# Nanobody replacements against a class I SAM-dependent methyltransferase

The target is a class I SAM-dependent methyltransferase from Actinomycetes.

Target sequence: MIAQALGEARTVLNVGAGAGSYEPTGREVTAVEPSAVMRAQRPAHLAPAVDATAEQLPFADDSFDAAMTTFSVHQWQDLPAGLAELRRVTRGPVMILTCDPSRVEEFWVR

Starting nanobody, numbered sequentially along the chain: EVQLVESGGGLVQPGGSLRLSCAASGSIGIILVMAWYRQAPGKGRELVAGIIADVFIFYADSVKGRFTISRDNAKNTLYLQMNSLRPEDTAVYYCAFLFEGYRSRKASSYWGQGTLVTVSS

Computed backbone of the complex, before any changes:
């Protein structure tokens, strides 16, 4: 499901990455997670996460082929602004993972 | 340009119900996100409920089972049915939308001015 939704994307941004659950293999993943506790829980084989919020991503427009985020109600100080930032930095699809990882919601598909 | 106008707030006793509306007007493109936030006195603003991409509906744990979010696609209007209201639901309620232009990848977010809900005996 996630691999199919990502298609041919090579660079993938994962916002609200937490401990890295569901991060795809075989792609270049950049992870963003503002919680130091969650960043410390990331397995050693995953890239360290950038300390940033979704509402203010430290990347240029169109920096990534695709983006993904694991949705949590309390992580969004400004949900519209955060999703707009994901769109801004991403050339291709922006995917939202819910509490059921078998369901992936594609928000923007190019 | 888009304007969001909330309505339906007021004073209600504990256990009562209110229905909030948020009407979007102006140069509306594709609606990607519709959400309700609330801000109680002296507290930060919190996400209450929302609809993403017309398919993913979510609620904060504190309101699940009591609040129902819905939309009327023809009217570009978002609703929040609030039942079994409690004093801790007292807050200014805001709607927030994310729009994308028909010919552009640019997405713009908008907020309403808020509607006050007071739950008190």
């Amino acid at each position: 499901m996630i691999a199919q939704a990502l298609g041919e994307a090579r660079t993938v941004l994962n916002v609200g990455a937490g401990a890295g659950s569901y991060e795809p293999t075989g792609r270049e993943v950049t992870a963003v997670e503002p919680s130091a506790v969650m960043r410390a829980q990331r397995p050693a084989h995953l890239a360290p996460a950038v300390d940033a919020t979704a509402e203010q991503l430290p990347f240029a427009d169109d920096s990534f082929d695709a983006a993904m985020t694991t949705f949590s109600v309390h992580q969004w100080q400004d949900l519209p602004a955060g999703l707009a930032e994901l769109r801004r930095v991403t050339r291709g699809p922006v995917m939202i993972l819910t509490c059921d990882p078998s369901r992936v919601e594609e928000f923007w598909v190019r | 340009e888009v304007q969001l106008v909330e309505s339906g707030g007021g004073l209600v006793q504990p256990g009562g119900s209110l229905r909030l509306s948020c009407a979007a007007s102006g140069s509306i493109g594709i609606i990607l996100v519709m959400a309700w936030y609330r801000q109680a006195p002296g507290k930060g603003r919190e996400l209450v409920a929302g609809i993403i991409a017309d398919v993913f509906i979510f609620y904060a744990d504190s309101v699940k089972g009591r609040f129902t979010i819905s939309r009327d696609n023809a009217k570009n209007t978002l609703y929040l049915q609030m039942n079994s209201l409690r004093p801790e639901d007292t807050a200014v309620y805001y709607c927030a939308f994310l729009f994308e232009g028909y010919r552009s990848r640019k997405a713009s977010s908008y907020w309403g001015q808020g509607t006050l809900v007071t739950v008190s005996s």

Nothing here is measured in a laboratory: all structures and outcomes are computed predictions.

## Trial 1

With L32F/A53M/F56L in place, predicted binding is far weaker than for the starting design, which remains the incumbent. Originally, binder L32 lies against target F107 and W108, binder A53 against target F107, and binder F56 against target F71 and T98. The variant cannot be placed reliably. Enlarging two side chains beside the same aromatic ring may crowd it, although neither replacement is tested alone.

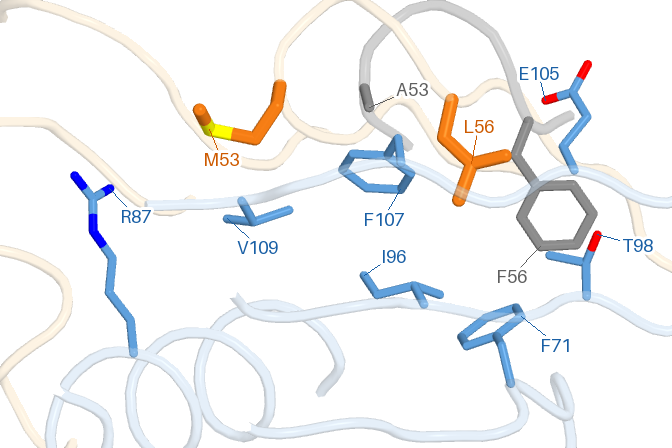
F56L and A53M near target F71, T98 and F107, with old side chains gray, new ones orange and target residues blue. Only one of the repeated predictions is pictured each time, with dashes for its possible hydrogen bonds; the text follows the consensus of the predictions, so the two can differ.

## Trial 2

For V55N/F97L/L98M/R105Y, predicted binding falls sharply. In the incumbent, binder V55 and F97 only graze the target, whereas L98 nestles among target P80, L83, A84 and F107. Binder R105 forms a salt bridge with target D62, which tyrosine cannot reproduce. No dependable pose emerges, so the roles of altered packing and lost charge remain unresolved.

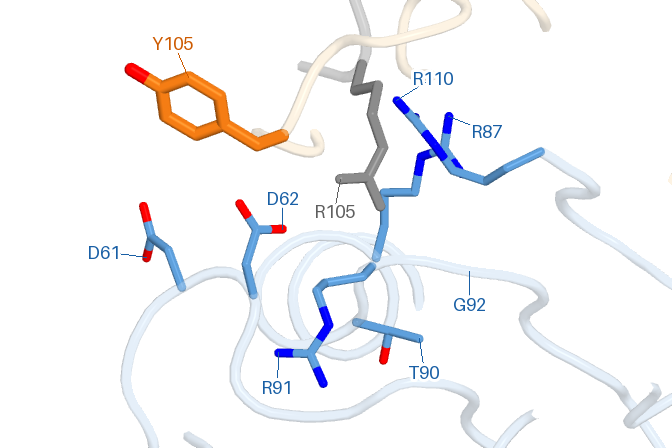
R105Y superimposed on the incumbent's pose, near target D62, R87 and R110.

## Trial 3

The model gives L32N/I52Y/F97N/R105I severely impaired binding. Binder I52, in CDR2, normally occupies a hydrophobic patch formed by target F71, L79, L83, I96 and F107. Tyrosine may be too bulky there, and asparagine at binder position 32 offers little nonpolar surface to the target's aromatic rings. Both explanations are inferences, since the variant has no convincing placement.

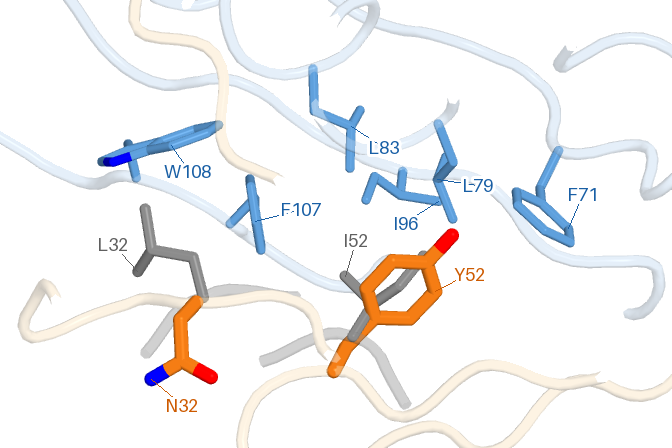
I52Y and L32N superimposed on the incumbent's pose, near target L79, I96, F107 and W108.

## Trial 4

A53N/F56L/S104T/R105G has essentially no predicted effect, and the incumbent stays. Binder N53 still meets target F107, binder L56 trades target F71 and T98 for I96, and binder position 104 has no stable partner before or after.

Removing binder R105 sacrifices its salt bridge to target D62 and its hydrogen bond to the target T90 backbone. It also takes a positive charge away from target R87 and R110, so lost attraction and relieved repulsion may roughly cancel.

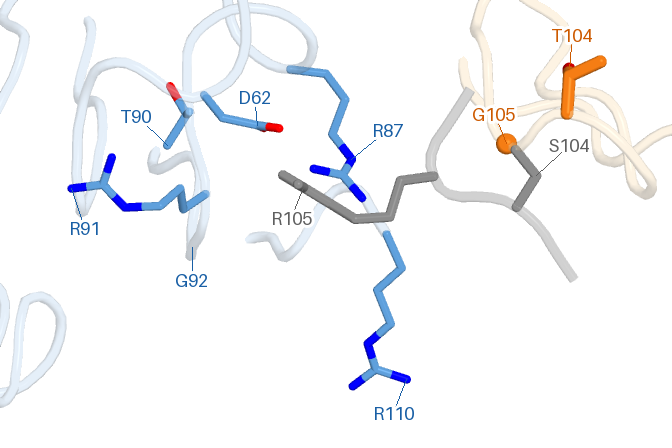
R105G and S104T near target D62, R87, T90 and R110.

## Trial 5

With F56L/F58L/R105G/S109Y, modelled binding is much weaker than the incumbent's, and the pose becomes uncertain. F56L and R105G are tolerated in trial 4, which directs suspicion toward the other replacements or the combination. Binder F58 ordinarily covers target F71, V73 and L79, while the small binder S109 rests against target P80, where tyrosine may lack room.

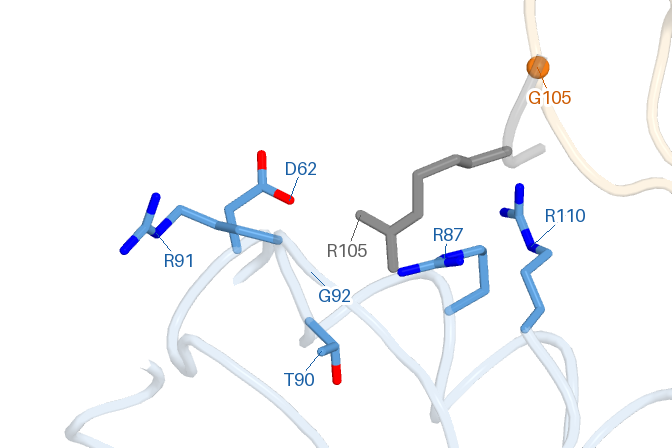
R105G near target D62, R87 and R110.

## Trial 6

Under V33I/F58W/L98F, expected binding drops steeply. Each replacement enlarges a hydrophobic binder residue already in contact: V33 with target L79 and F107, F58 with target F71, V73 and L79, and L98 with the surface around target P80. No reliable complex results, suggesting that hydrophobicity cannot compensate for excess volume.

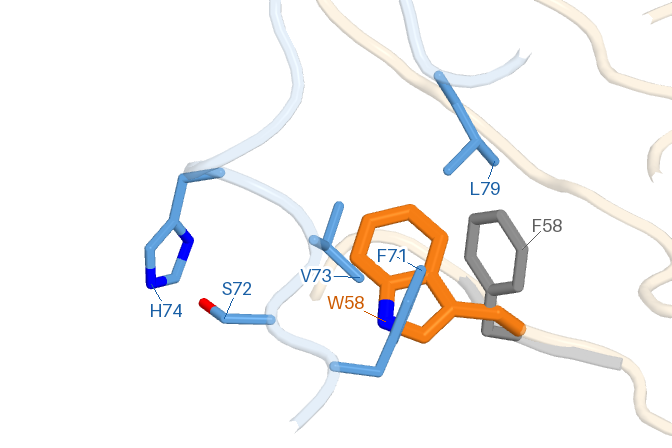
F58W overlaid on the incumbent's pose, beside target F71, V73 and L79.

## Trial 7

The prediction for L32I/I52T/F56G/F58N is greatly impaired binding. Binder position 32 stays hydrophobic, but the CDR2 residues that jointly cover target F71 and its surroundings become polar or lose their side chain. The variant finds no clear pose, plausibly because too little nonpolar surface remains to bury this patch.

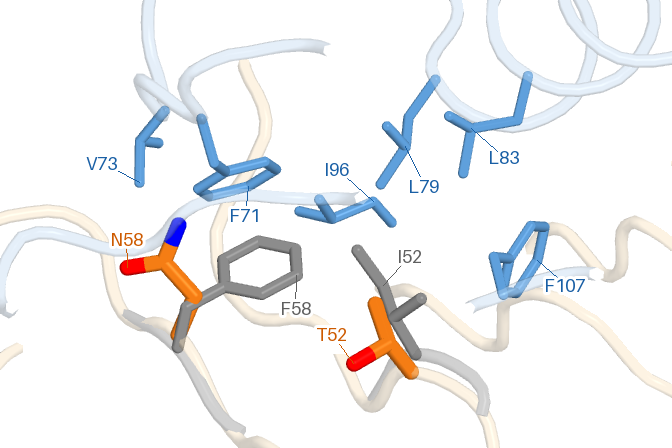
I52T and F58N overlaid on the incumbent's pose, beside target F71, V73, L79 and I96.

## Trial 8

I52D/V55I/Y59N/L98Y is predicted to be strongly unfavorable, with no trustworthy placement. Binder V55 and Y59 are peripheral in the incumbent. Likelier causes are binder D52, whose charge would be costly to bury against target L79, L83 and I96, and binder Y98, which brings a large ring toward target P80.

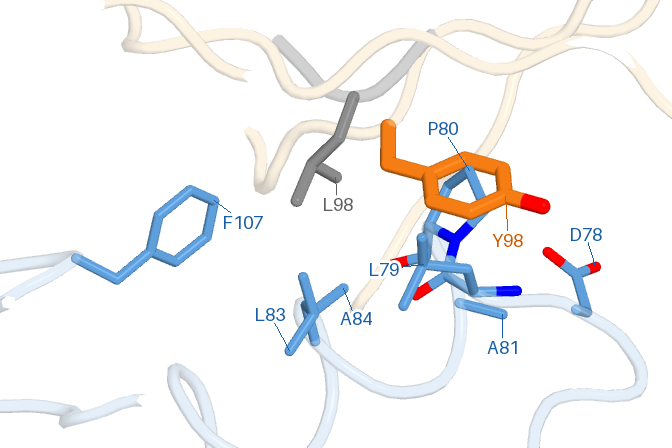
L98Y mapped onto the incumbent's pose, near target P80, L83 and A84.

## Trial 9

With A53D/F56I/A107L in place, predicted binding is stronger, and this variant becomes the incumbent. In CDR3, binder A107 hardly reaches the target, whereas L107 packs against target A84 and R87. Binder I56 exchanges target F71 and T98 for I96 and E105, and binder D53 preserves the contact with target F107.

The longer leucine may fill unused space along the target helix, although its contribution is not isolated. The gain comes despite the loss of salt bridges from binder E100 and R105 to target R87 and D62, respectively, suggesting that these are dispensable.

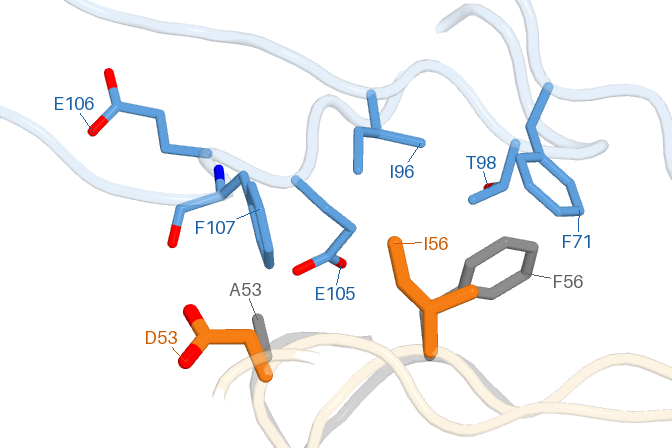
F56I and A53D near target I96, E105 and F107.

## Trial 10

On adding I28T/L32W/F58L/A96T, computed binding rises, and all four replacements pass into the incumbent. In CDR1, binder L32 touches only target F107 at this stage, while W32 spans target R87, F107 and V109. Its broad indole ring suits both nonpolar neighbors and the flat face of an arginine, making it a plausible contributor.

Binder L58 retains target V73 but gives up F71 and L79, binder T96 remains against target P80, and binder position 28 still makes no lasting contact. F58L, also present in trial 5, is evidently acceptable in this setting.

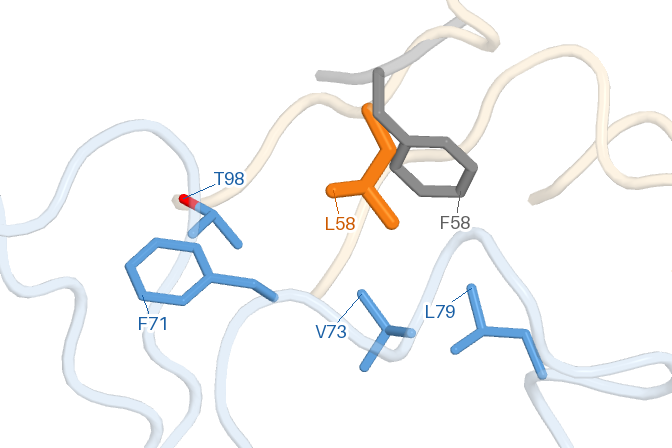
F58L beside target F71, V73 and L79.

## Trial 11

For I52L/D53S/T96G/L98A, the model reports impaired binding. Binder L52 keeps target I96 and reaches W108, but leaves L79, L83 and F107. Binder S53 swaps packing against target F107 for a hydrogen bond to R110. At target P80, binder A98 holds contact while G96 nearly loses it. The new interactions apparently fail to repay the lost packing, and isoleucine's branching may matter at binder position 52.

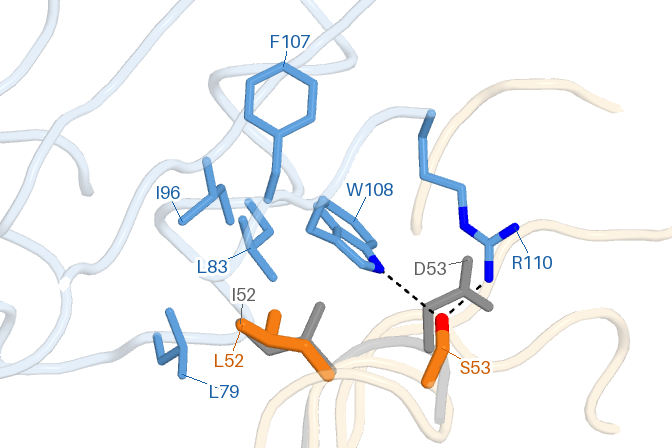
I52L and D53S near target I96, F107, W108 and R110.

## Trial 12

D53G/T96G/L98Y is computed to be highly unfavorable. The binder's new glycines give up packing against target F107 and P80, respectively, although binder Y98 still meets that proline. Binder framework residues Y37 and R45 also lose hydrogen bonds to the backbone of target W76 and Q77. Redistributing bulk around the proline may unseat the adjacent framework.

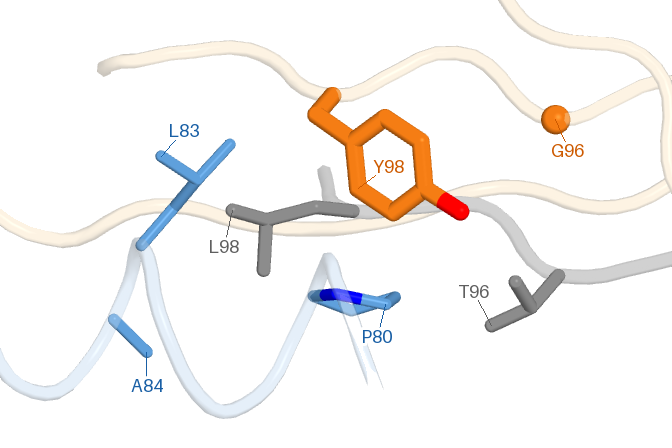
L98Y and T96G near target P80, L83 and A84.

## Trial 13

With V33K/I52Y/L58S/S109P, binding is expected to be far weaker than the incumbent's, and no credible pose is found. Binder K33 brings charge to a position facing target L79 and P80, while binder S58 removes nonpolar cover from target V73. In the binder, Y52 may again overfill its site and P109 may constrain CDR3, but these effects cannot be separated.

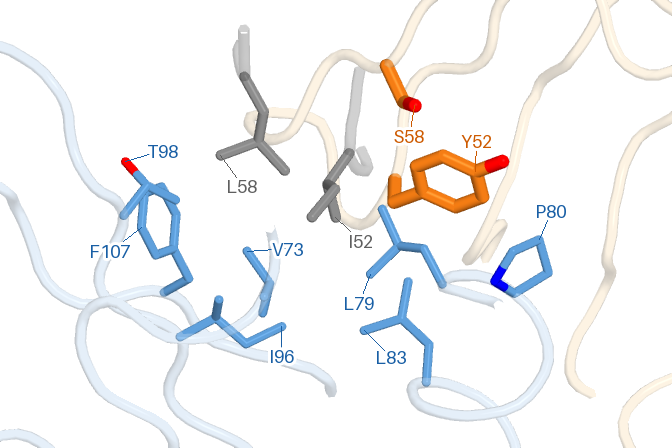
I52Y and L58S near target V73, L79, L83 and I96.

## Trial 14

For D53E/V55L/T96K, modelled binding goes down. Binder E53 leaves target F107 for a hydrogen bond to W108 and a salt bridge to R110. Binder position 55, previously marginal, now packs against target W108, and binder K96 adds a salt bridge to target D78 while retaining P80.

However, binder Y37, R45 and W111 lose their hydrogen bonds to target W76, Q77 and D78, respectively. The long lysine may disturb this network, which appears more valuable than the new charge pairs.

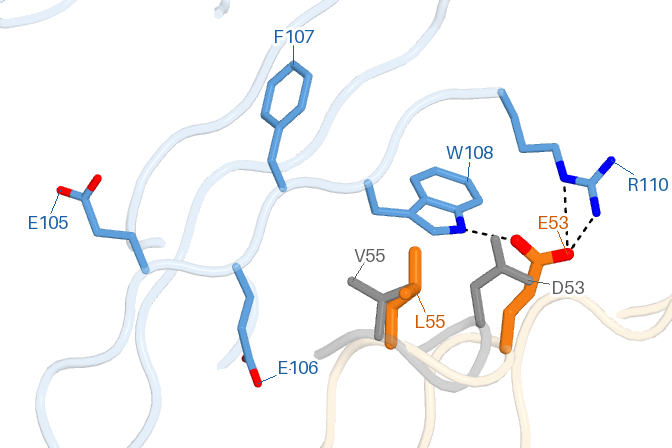
D53E and V55L near target F107, W108 and R110.

## Trial 15

Modelling I56T/L98F/R105L yields severely impaired binding. Binder I56 packs against target I96, T98 and E105, whereas T56 merely brushes the surface. Binder position 105 makes little contact in either form. Binder F98 extends from target P80 to L83 and A84, but binder I52 loses target L79 and L83. The ring may therefore gain its contacts at the expense of CDR2.

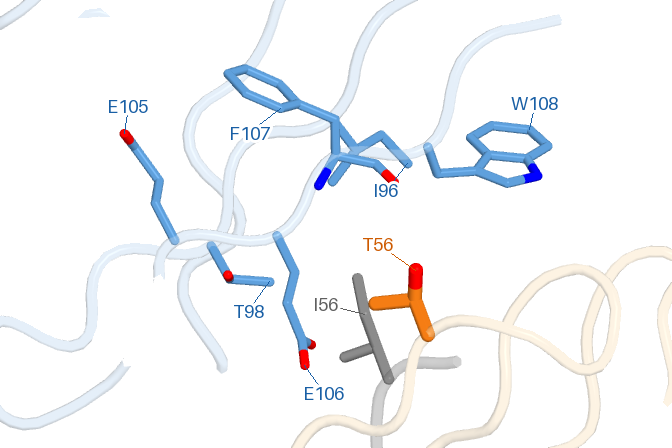
I56T near target I96, T98 and E105.

## Trial 16

V33K/T96I/L98Q is strongly unfavorable in the prediction. All three binder positions touch target P80 in the incumbent. A proline ring offers no partner for lysine's charge or glutamine's amide, and isoleucine may crowd the site. This mismatch could explain why the variant cannot be positioned with confidence.

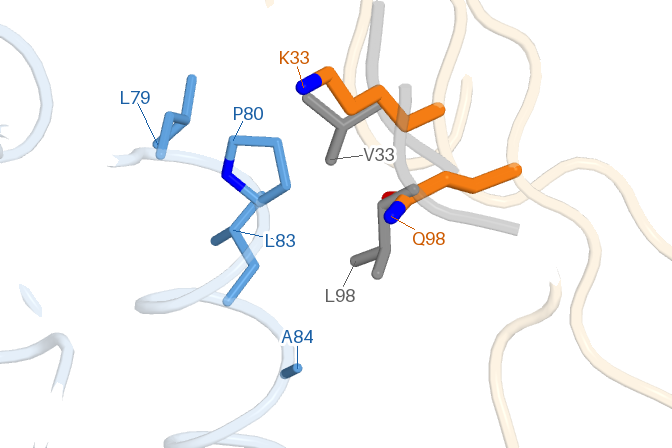
V33K and L98Q near target L79 and P80.

## Trial 17

With I52A/L58S/L98P in place, computed binding is far weaker, and the binder shifts on the target. Binder A52 keeps only a glancing contact with target L79. Binder S58 leaves target V73 for L79 and a hydrogen bond to the W76 backbone, a bond that binder Y37 loses. Binder P98 still touches target P80. The rearrangement is consistent with binder I52 acting as an anchor, although proline could also reshape CDR3.

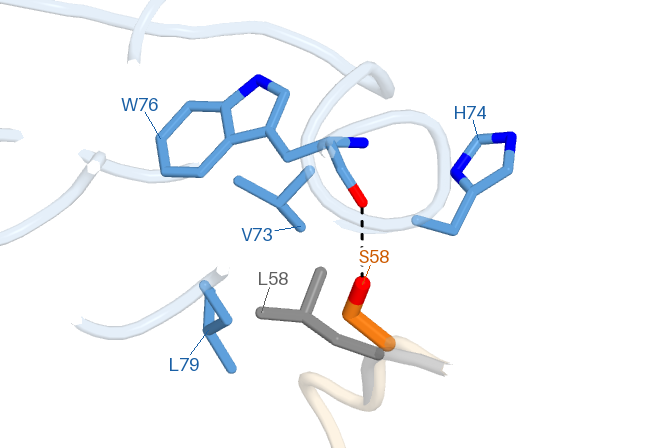
L58S near target V73, W76 and L79, with the incumbent superimposed on the variant's pose.

## Trial 18

Under D53R/L58S/L98I/L107N, predicted binding declines sharply, leaving no well-defined pose. Polar residues replace the binder leucines that cover target V73 and the A84/R87 surface. The binder also reverses a charge beside target F107 and changes its branching against target P80. Lost nonpolar packing is a reasonable explanation, but no single cause is established.

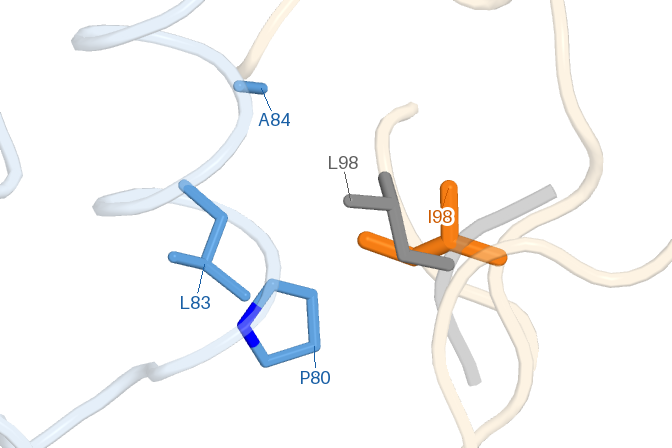
L98I near target P80, L83 and A84.

## The resulting design and the target's preferences

The best design is that of trial 10, which carries I28T/L32W/A53D/F56I/F58L/A96T/A107L. Its predicted binding is far better than the starting design's, although confidence in the interface is only moderate.

Final sequence: EVQLVESGGGLVQPGGSLRLSCAASGSTGIIWVMAWYRQAPGKGRELVAGIIDDVIILYADSVKGRFTISRDNAKNTLYLQMNSLRPEDTAVYYCTFLFEGYRSRKLSSYWGQGTLVTVSS

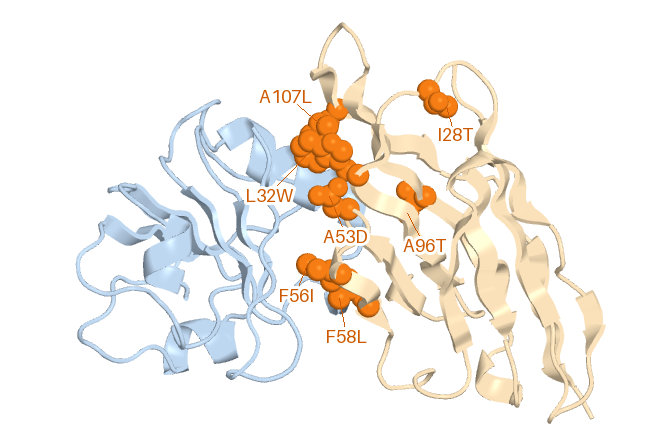
The final complex, with the target pale blue, the binder pale orange and side chains that differ from the start as orange spheres.

The predictions favor a closely fitted, largely nonpolar binder surface. At its center, binder I52 meets target L79, L83, I96 and F107, and every variant replacing it fares worse, though always alongside other replacements. The same holds for binder V33 and L98, which join a compact residue at position 96, threonine or alanine, around target P80.

Around this core, the favored design places a broad aromatic residue, W32, against target R87, F107 and V109. The binder's aliphatic I56, L58 and L107 cover target I96, V73 and A84, respectively, and its short D53 rests against target F107. Binder framework residues Y37, R45 and W111 supply hydrogen bonds to the target stretch from W76 to L79.

The predictions disfavor charge at binder positions 33 and 52, aromatic bulk at 52 and 98, and wholesale removal of nonpolar side chains. They also suggest that new salt bridges are a poor trade for the framework's hydrogen bonds.